The target was a PAS domain-containing protein from Sneathiella.

Target sequence: MSTNLIYMRKVEEQKRSDNFRKVVRESVTSADDFKTDTVRALYCWWAEFQPDLPLRDDFDISRHWKLAPSLYLVEVLGPGRYRNRLNGETVVDIVGTSLRGHEITPQDPLPEMRLLSDYLDTLVAGRTARRCSGVADVFGKEYLSFETVDCPLVDETGEIRFIIGAMSLLR

Starting minibinder sequence: MSKKEKIAKELFEKMAEIEKENPGENNGKIAVNMRNYAGEYLDEDGEEELTVEDMLEFLDPEEREEFLKILSR

Backbone model:
């Protein structure tokens, strides 16, 4: 059993209590997998460190200032346990609410949050970036396609302590 | 000067540089989100923020005027 099982996670098709539908989480093979300049730009920054993982402090917001409204940051608290630290305004607009300070746990009453916990565990164990895509109901008016990238960041000991991501609507 | 004040001044200098070099971008939204990101470096258990009021307090009058102008873009 190997890293192939991580990359073969099935398409996630489930009823959700939030405004997301048709959520798919998948392996990234190249920057060309991304449909938006914003999400691709974060991935490209992260990918330049390979085979190493960047430190949180390796990301300089002033050099990536166009990404700022689209960024989110997640802290790793332990197995299955994560905390939203920051959600840019574009992320809040798409998600429909701010999850700043919210803990993601494997015991969350919402099934989509339990699946998110499992997914983040898989990302951390795989030590690699992952793409998410789907459809979101933005402002209650229409469903728009979106994508994300989730990129692990390490501390000085090499342990993954943060996940930086970007979210954008497909135009 | 405090860590918070140092970050506020450095952030303003970056915002002003961006505004000067990229007129007509969505710089107000960008600036707000950069401020929020920079505030994560003040975090002792995620309770401290870098607010608009902090920026106004730490910036001199000419800097405040430019800061508010950028935010309105």
């Amino acid at each position: 059993m190997s890293t192939n099982l991580i990359y073969m996670r099935k398409v996630e098709e489930q009823k959700r209590s939030d405004n997301f539908r048709k959520v798919v989480r998948e392996s990234v093979t190249s920057a060309d997998d991304f449909k938006t300049d914003t999400v691709r730009a974060l991935y490209c920054w992260w990918a330049e460190f390979q085979p190493d993982l960047p430190l949180r402090d390796d990301f300089d917001i002033s050099r990536h200032w166009k990404l700022a409204p689209s960024l989110y940051l997640v802290e790793v608290l332990g197995p299955g346990r994560y905390r939203n630290r920051l959600n840019g305004e574009t992320v809040v607009d798409i998600v429909g609410t701010s999850l700043r300070g919210h803990e993601i746990t494997p015991q969350d009453p919402l099934p989509e949050m339990r699946l998110l916990s499992d997914y983040l565990d898989t990302l951390v164990a795989g030590r690699t970036a992952r793409r998410c895509s789907g459809v979101a109901d933005v402002f209650g008016k229409e469903y728009l396609s979106f994508e994300t990238v989730d990129c692990p960041l390490v501390d000085e000991t090499g342990e993954i302590r943060f996940i930086i991501g970007a979210m954008s609507l497909l135009r | 000067m405090s860590k918070k004040e140092k970050i506020a001044k450095e952030l303003f200098e970056k915002m002003a540089e961006i505004e000067k070099e990229n007129p007509g971008e969505n710089n107000g939204k960008i600036a707000v989100n950069m401020r929020n990101y920079a505030g994560e470096y003040l975090d002792e258990d995620g309770e401290e923020e870098l607010t608009v009021e902090d920026m106004l307090e730490f910036l001199d009058p000419e800097e405040r005027e430019e800061f508010l102008k950028i935010l309105s873009r």

Nothing was measured in the lab: every structure was predicted, and every outcome was judged from the computed interface.

The first candidate was E25K/I30F. The binder's Glu25, in a loop, had no lasting contact with the target, while Ile30 in helix 2 rested on the target's Trp65 and Pro69. This was a far poorer predicted binder, so the starting design remained the reference, the best design so far. The candidate could not be placed reliably. Phenylalanine may have been too bulky beside Trp65, although the two changes were not separated.

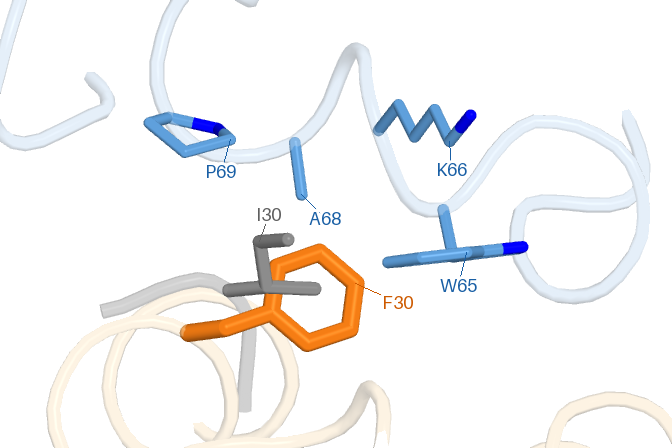
I30F, with the old side chain in gray, the new one in orange and the target's Trp65, Lys66, Ala68 and Pro69 in blue. In every panel, a dashed line is a polar contact in that particular model; some don't hold up in repeat predictions, and the text doesn't count them.

K29M/Y37A altered two residues of helix 2. Lys29 had lain against the target's Pro69 and Glu89 and hydrogen-bonded to Thr90, and Tyr37 had sat among the target's Phe59, Ile61, Leu71, Leu86 and Ile164. A much poorer predicted binder resulted, with no dependable pose. Removing the ring probably left that hydrophobic patch unfilled, though losing the lysine may also have mattered.

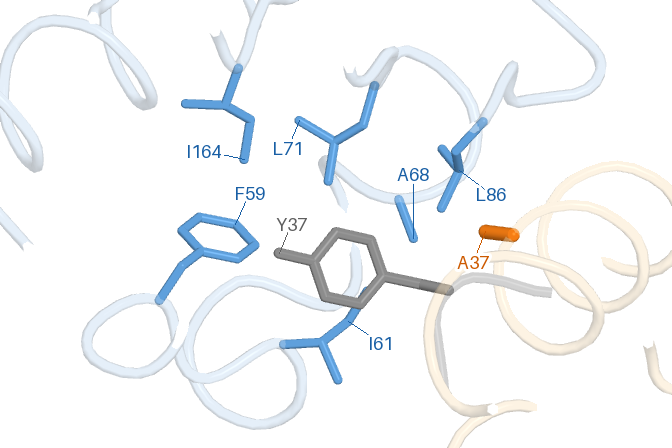
Y37A among the target's Phe59, Ile61, Leu71, Leu86 and Ile164.

V32I/N33S also lay in helix 2. Val32 had only grazed the target's Glu89, whereas Asn33 had touched the target's Ala68 and Pro69 and hydrogen-bonded to both the backbone and side chain of Glu89. The pair made a poorer predicted binder and was dropped. Its placement was uncertain, leaving no contacts to explain the loss.

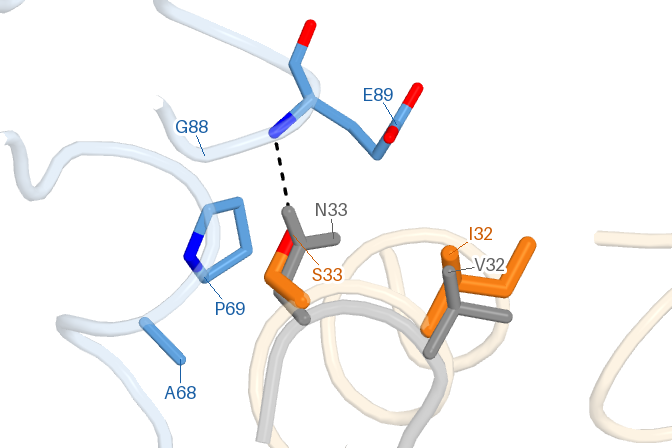
V32I/N33S beside the target's Ala68, Pro69, Gly88 and Glu89.

M34I/Y37R replaced the tyrosine in the hydrophobic patch together with Met34, which reached from helix 2 to the target's Ile61, Ser62 and Trp65. The candidate was a far poorer predicted binder than the reference, and no convincing complex emerged. Burying a charged arginine among nonpolar side chains was the likeliest cost, but the branched isoleucine could have contributed.

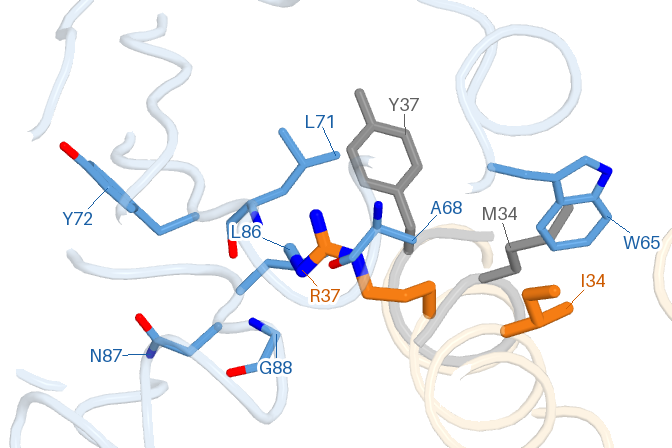
M34I/Y37R with the target's Trp65, Ala68, Leu71, Tyr72 and Leu86.

In N33S/N36G, the asparagine bonded to the target's Glu89 changed along with Asn36, a helix 2 residue that just brushed the target's Leu86. This gave a better predicted binder, which became the reference. Ser33 kept the contacts with Ala68 and Pro69 and the bond to the Glu89 backbone, and Gly36 stayed marginal. The binder's Val32 now settled on Glu89, its Glu40 reached the target's Leu73, and its Asp43 traded a salt bridge with the target's Arg85 for a backbone hydrogen bond. Smaller side chains may have let the helix seat more closely. Since N33S had also appeared in a losing pair, serine alone could not be credited.

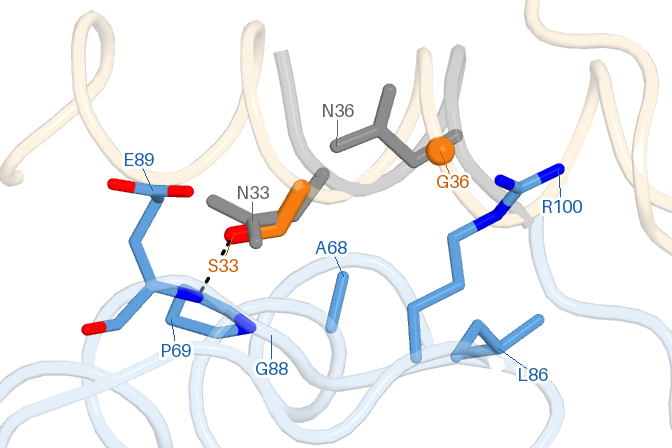
N33S/N36G near the target's Ala68, Pro69, Leu86 and Glu89.

E25K was then made alone. In the new reference, the loop's Glu25 touched the target's Trp65 and formed a salt bridge with its Lys66. Reversing the charge produced a poorer predicted binder, and the glutamate stayed. Lys25 found no stable partner, plausibly because Lys66 repelled it.

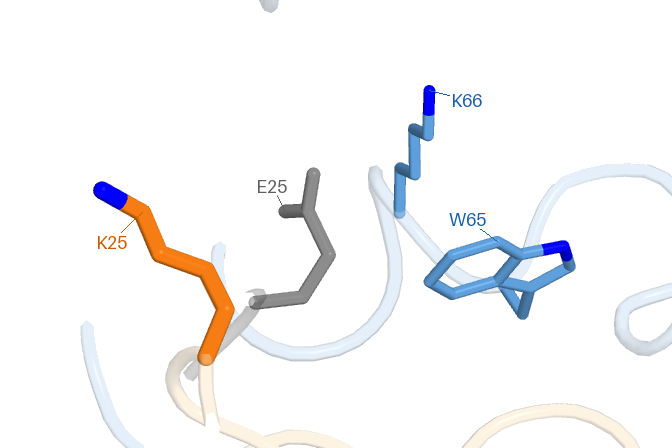
E25K next to the target's Trp65 and Lys66.

I18Y/I30W put aromatic rings in place of Ile18 in helix 1 and Ile30 in helix 2. Both had leaned on the target's Trp65, and Ile30 on its Pro69 as well. The outcome was a much poorer predicted binder that lacked a trustworthy pose. Crowding around Trp65 seemed likely, from either ring or both.

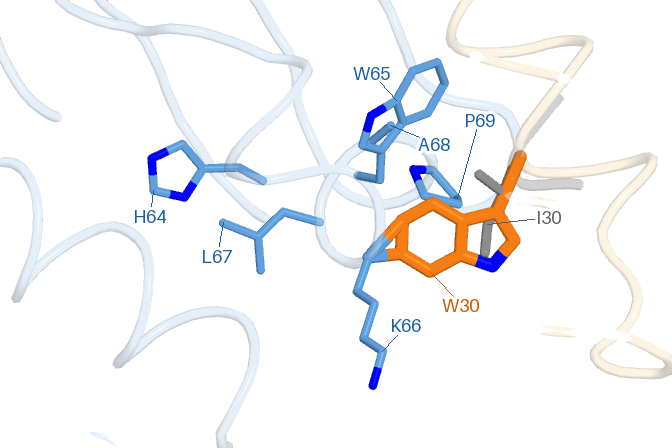
I30W against the target's stretch from His64 to Pro69, including Trp65.

K29P changed the helix 2 lysine that, in this reference, lay on the target's Pro69 and Glu89 and paired with its Asp93. It too was a far poorer predicted binder. Pro29 retained only Glu89, while the binder's Asn22 lost the target's Trp65 and its Ser33 lost Pro69. Proline has neither the reach nor the charge of lysine, and it may also have distorted the helix.

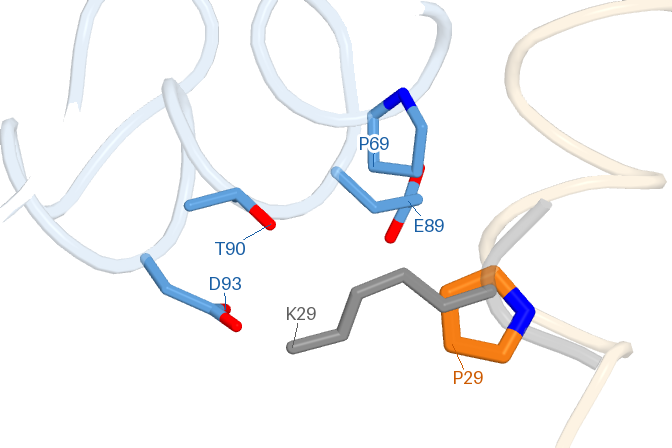
K29P with the target's Pro69, Glu89, Thr90 and Asp93.

I18R returned to the helix 1 isoleucine resting on the target's Trp65. That one change was enough to make a far poorer predicted binder. No clear binding mode was found, but the result suggested that a long, charged side chain was a poor substitute for a compact hydrophobic one here, especially near the target's positive Lys66.

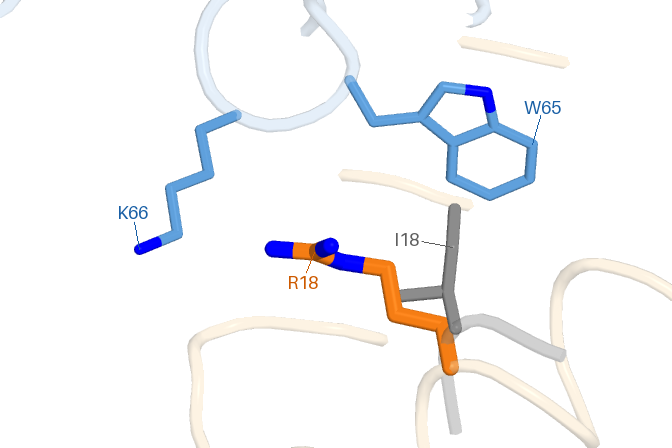
I18R beside the target's Trp65 and Lys66.

The next candidate carried E40R in helix 2. Glu40 had formed salt bridges with the target's Arg56 and Arg85 and touched its Leu73 and Leu86. Against the reference, this was a much poorer predicted binder, with no settled position on the target. An arginine set between two target arginines presumably turned attraction into repulsion.

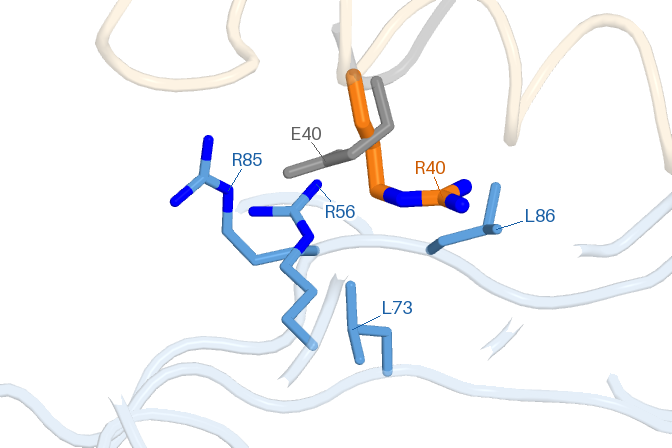
E40R among the target's Arg56, Leu73, Arg85 and Leu86.

V32I/D43E added a carbon to each of two helix 2 side chains. Val32 had rested on the target's Glu89, and Asp43 had made a backbone hydrogen bond with the target's Arg85. Together they yielded a better predicted binder and were carried forward. Ile32 still lay on Glu89, Glu43 formed salt bridges with the target's Arg85 and Arg100, and the binder's Tyr41 gained a hydrogen bond to the target's Asp57. The longer reach of glutamate toward the arginines offered a reasonable explanation, though neither change was tested alone.

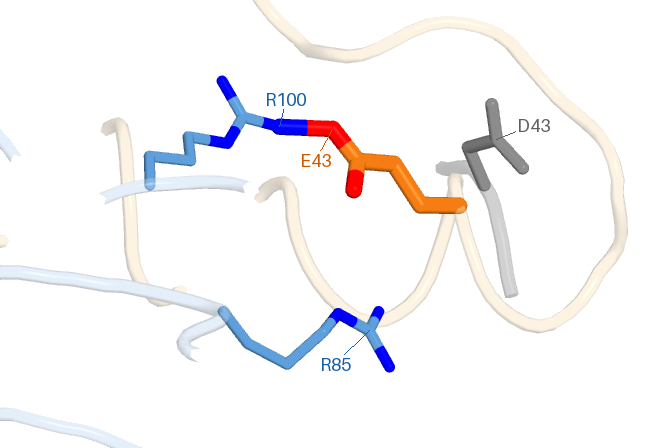
D43E with the target's Arg85 and Arg100.

N26L changed a loop asparagine that had only skimmed the target's Pro69. The leucine version was a better predicted binder and took over as the reference. Leu26 lay against the target's Trp65. The binder's Ile18 added a contact with the target's Ser62, and its Glu25 regained contacts with Trp65 and Lys66 that had lapsed in the previous reference. A nonpolar side chain probably covered more of the tryptophan ring and steadied the loop.

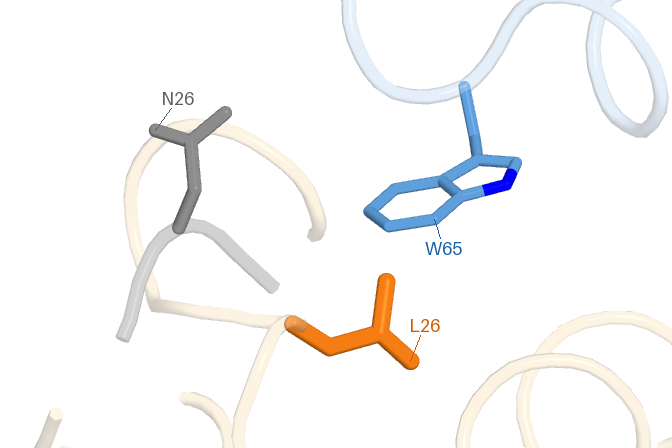
N26L at the target's Trp65, with the old binder superimposed on the new pose.

I18F altered the helix 1 isoleucine that now touched both Ser62 and Trp65 of the target. It came out a poorer predicted binder and was not kept. Phe18 held Trp65 but not Ser62. The binder's Lys14 shifted from Ser62 to Trp65, its Met15 also reached Trp65, and its Met34 met the target's Ala68, while its Asn22 and Glu25 came off the tryptophan. The ring apparently rearranged the packing at the loop's expense, so hydrophobicity alone did not seem sufficient here.

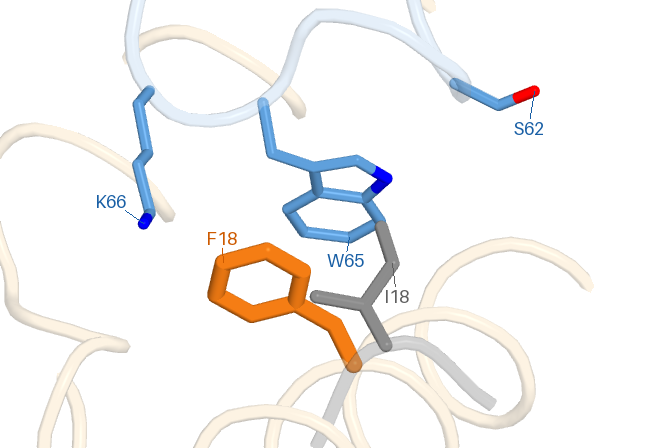
I18F near the target's Ser62, Trp65 and Lys66.

I30Q/Y37F revisited helix 2, where Ile30 lay on the target's Trp65 and Pro69, and Tyr37 on the target's Phe59, Ile61, Leu71 and Leu86. As a predicted binder it was about equal to the reference, which stood. Gln30 kept both partners, and Phe37 stayed in the patch, exchanging Phe59 for the target's Tyr72. Contacts of the binder's Met34 and Glu40 shifted, and its Glu25 lost the salt bridge to the target's Lys66. Unless the changes offset each other, position 37 needed the ring more than the hydroxyl, and position 30 accepted a polar side chain of moderate size.

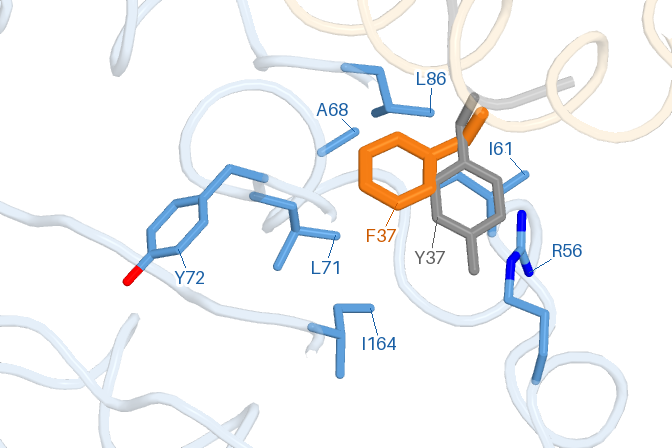
Y37F among the target's Ile61, Leu71, Tyr72, Leu86 and Ile164.

S33T/E49A combined a helix 2 change with a loop change. Ser33 had touched the target's Ala68 and Pro69 and bonded to its Glu89 backbone, and Glu49 had formed a salt bridge with the target's Arg100. The candidate was neither a clearly better nor a clearly poorer predicted binder, and the reference was retained. Thr33 preserved the serine's contacts and added the target's Gly88, while Ala49 hardly reached Arg100. The binder's Met34 moved from the target's Trp65 to Ser62, and its Glu25 and Glu40 lost their salt bridges to the target's Lys66 and Arg56, respectively. Those individual ion pairs may have been dispensable, or threonine may have compensated for them.

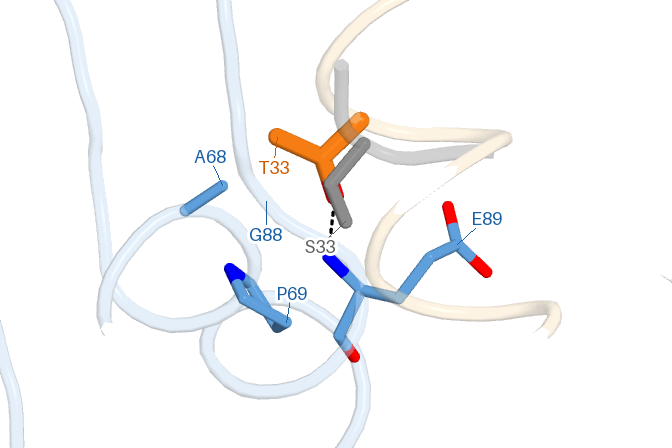
S33T beside the target's Ala68, Pro69, Gly88 and Glu89.

The best design overall carried N26L/V32I/N33S/N36G/D43E. It was a far better predicted binder than the start, with a confidently modelled interface.

Final sequence: MSKKEKIAKELFEKMAEIEKENPGELNGKIAISMRGYAGEYLEEDGEEELTVEDMLEFLDPEEREEFLKILSR

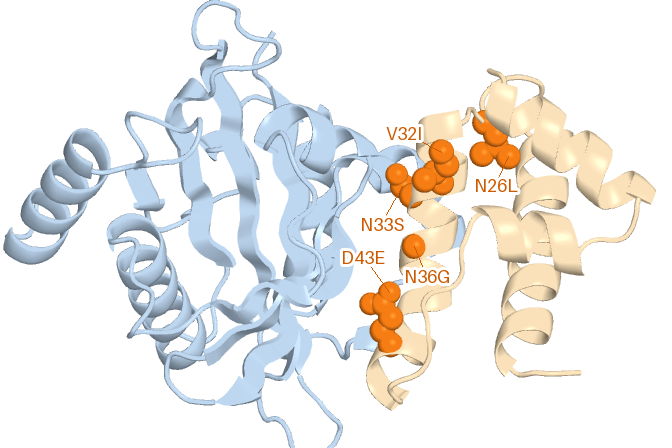
The whole final complex, with the target in pale blue, the binder in pale orange and the side chains that differ from the start as orange spheres.

Against this target, the predictions favored an aromatic ring, tyrosine or phenylalanine, at binder position 37, in the patch around the target's Ile61, Leu71 and Leu86. Around the target's Trp65, they favored medium-sized nonpolar side chains such as Ile18, Leu26 and Ile30, with glutamine tolerated at 30. Glutamates at binder positions 40 and 43 suited the target's Arg56, Arg85 and Arg100, as Glu25 suited its Lys66 and Lys29 its Glu89 and Asp93. Serine or threonine at binder position 33 bonded to the Glu89 backbone, and did well in designs that also had Gly36. The predictions disfavored positive charge at binder positions 18, 25 and 40, proline at 29 and an aromatic ring at 18. On the weaker evidence of paired changes, they also argued against adding a ring at 30 or removing the one at 37.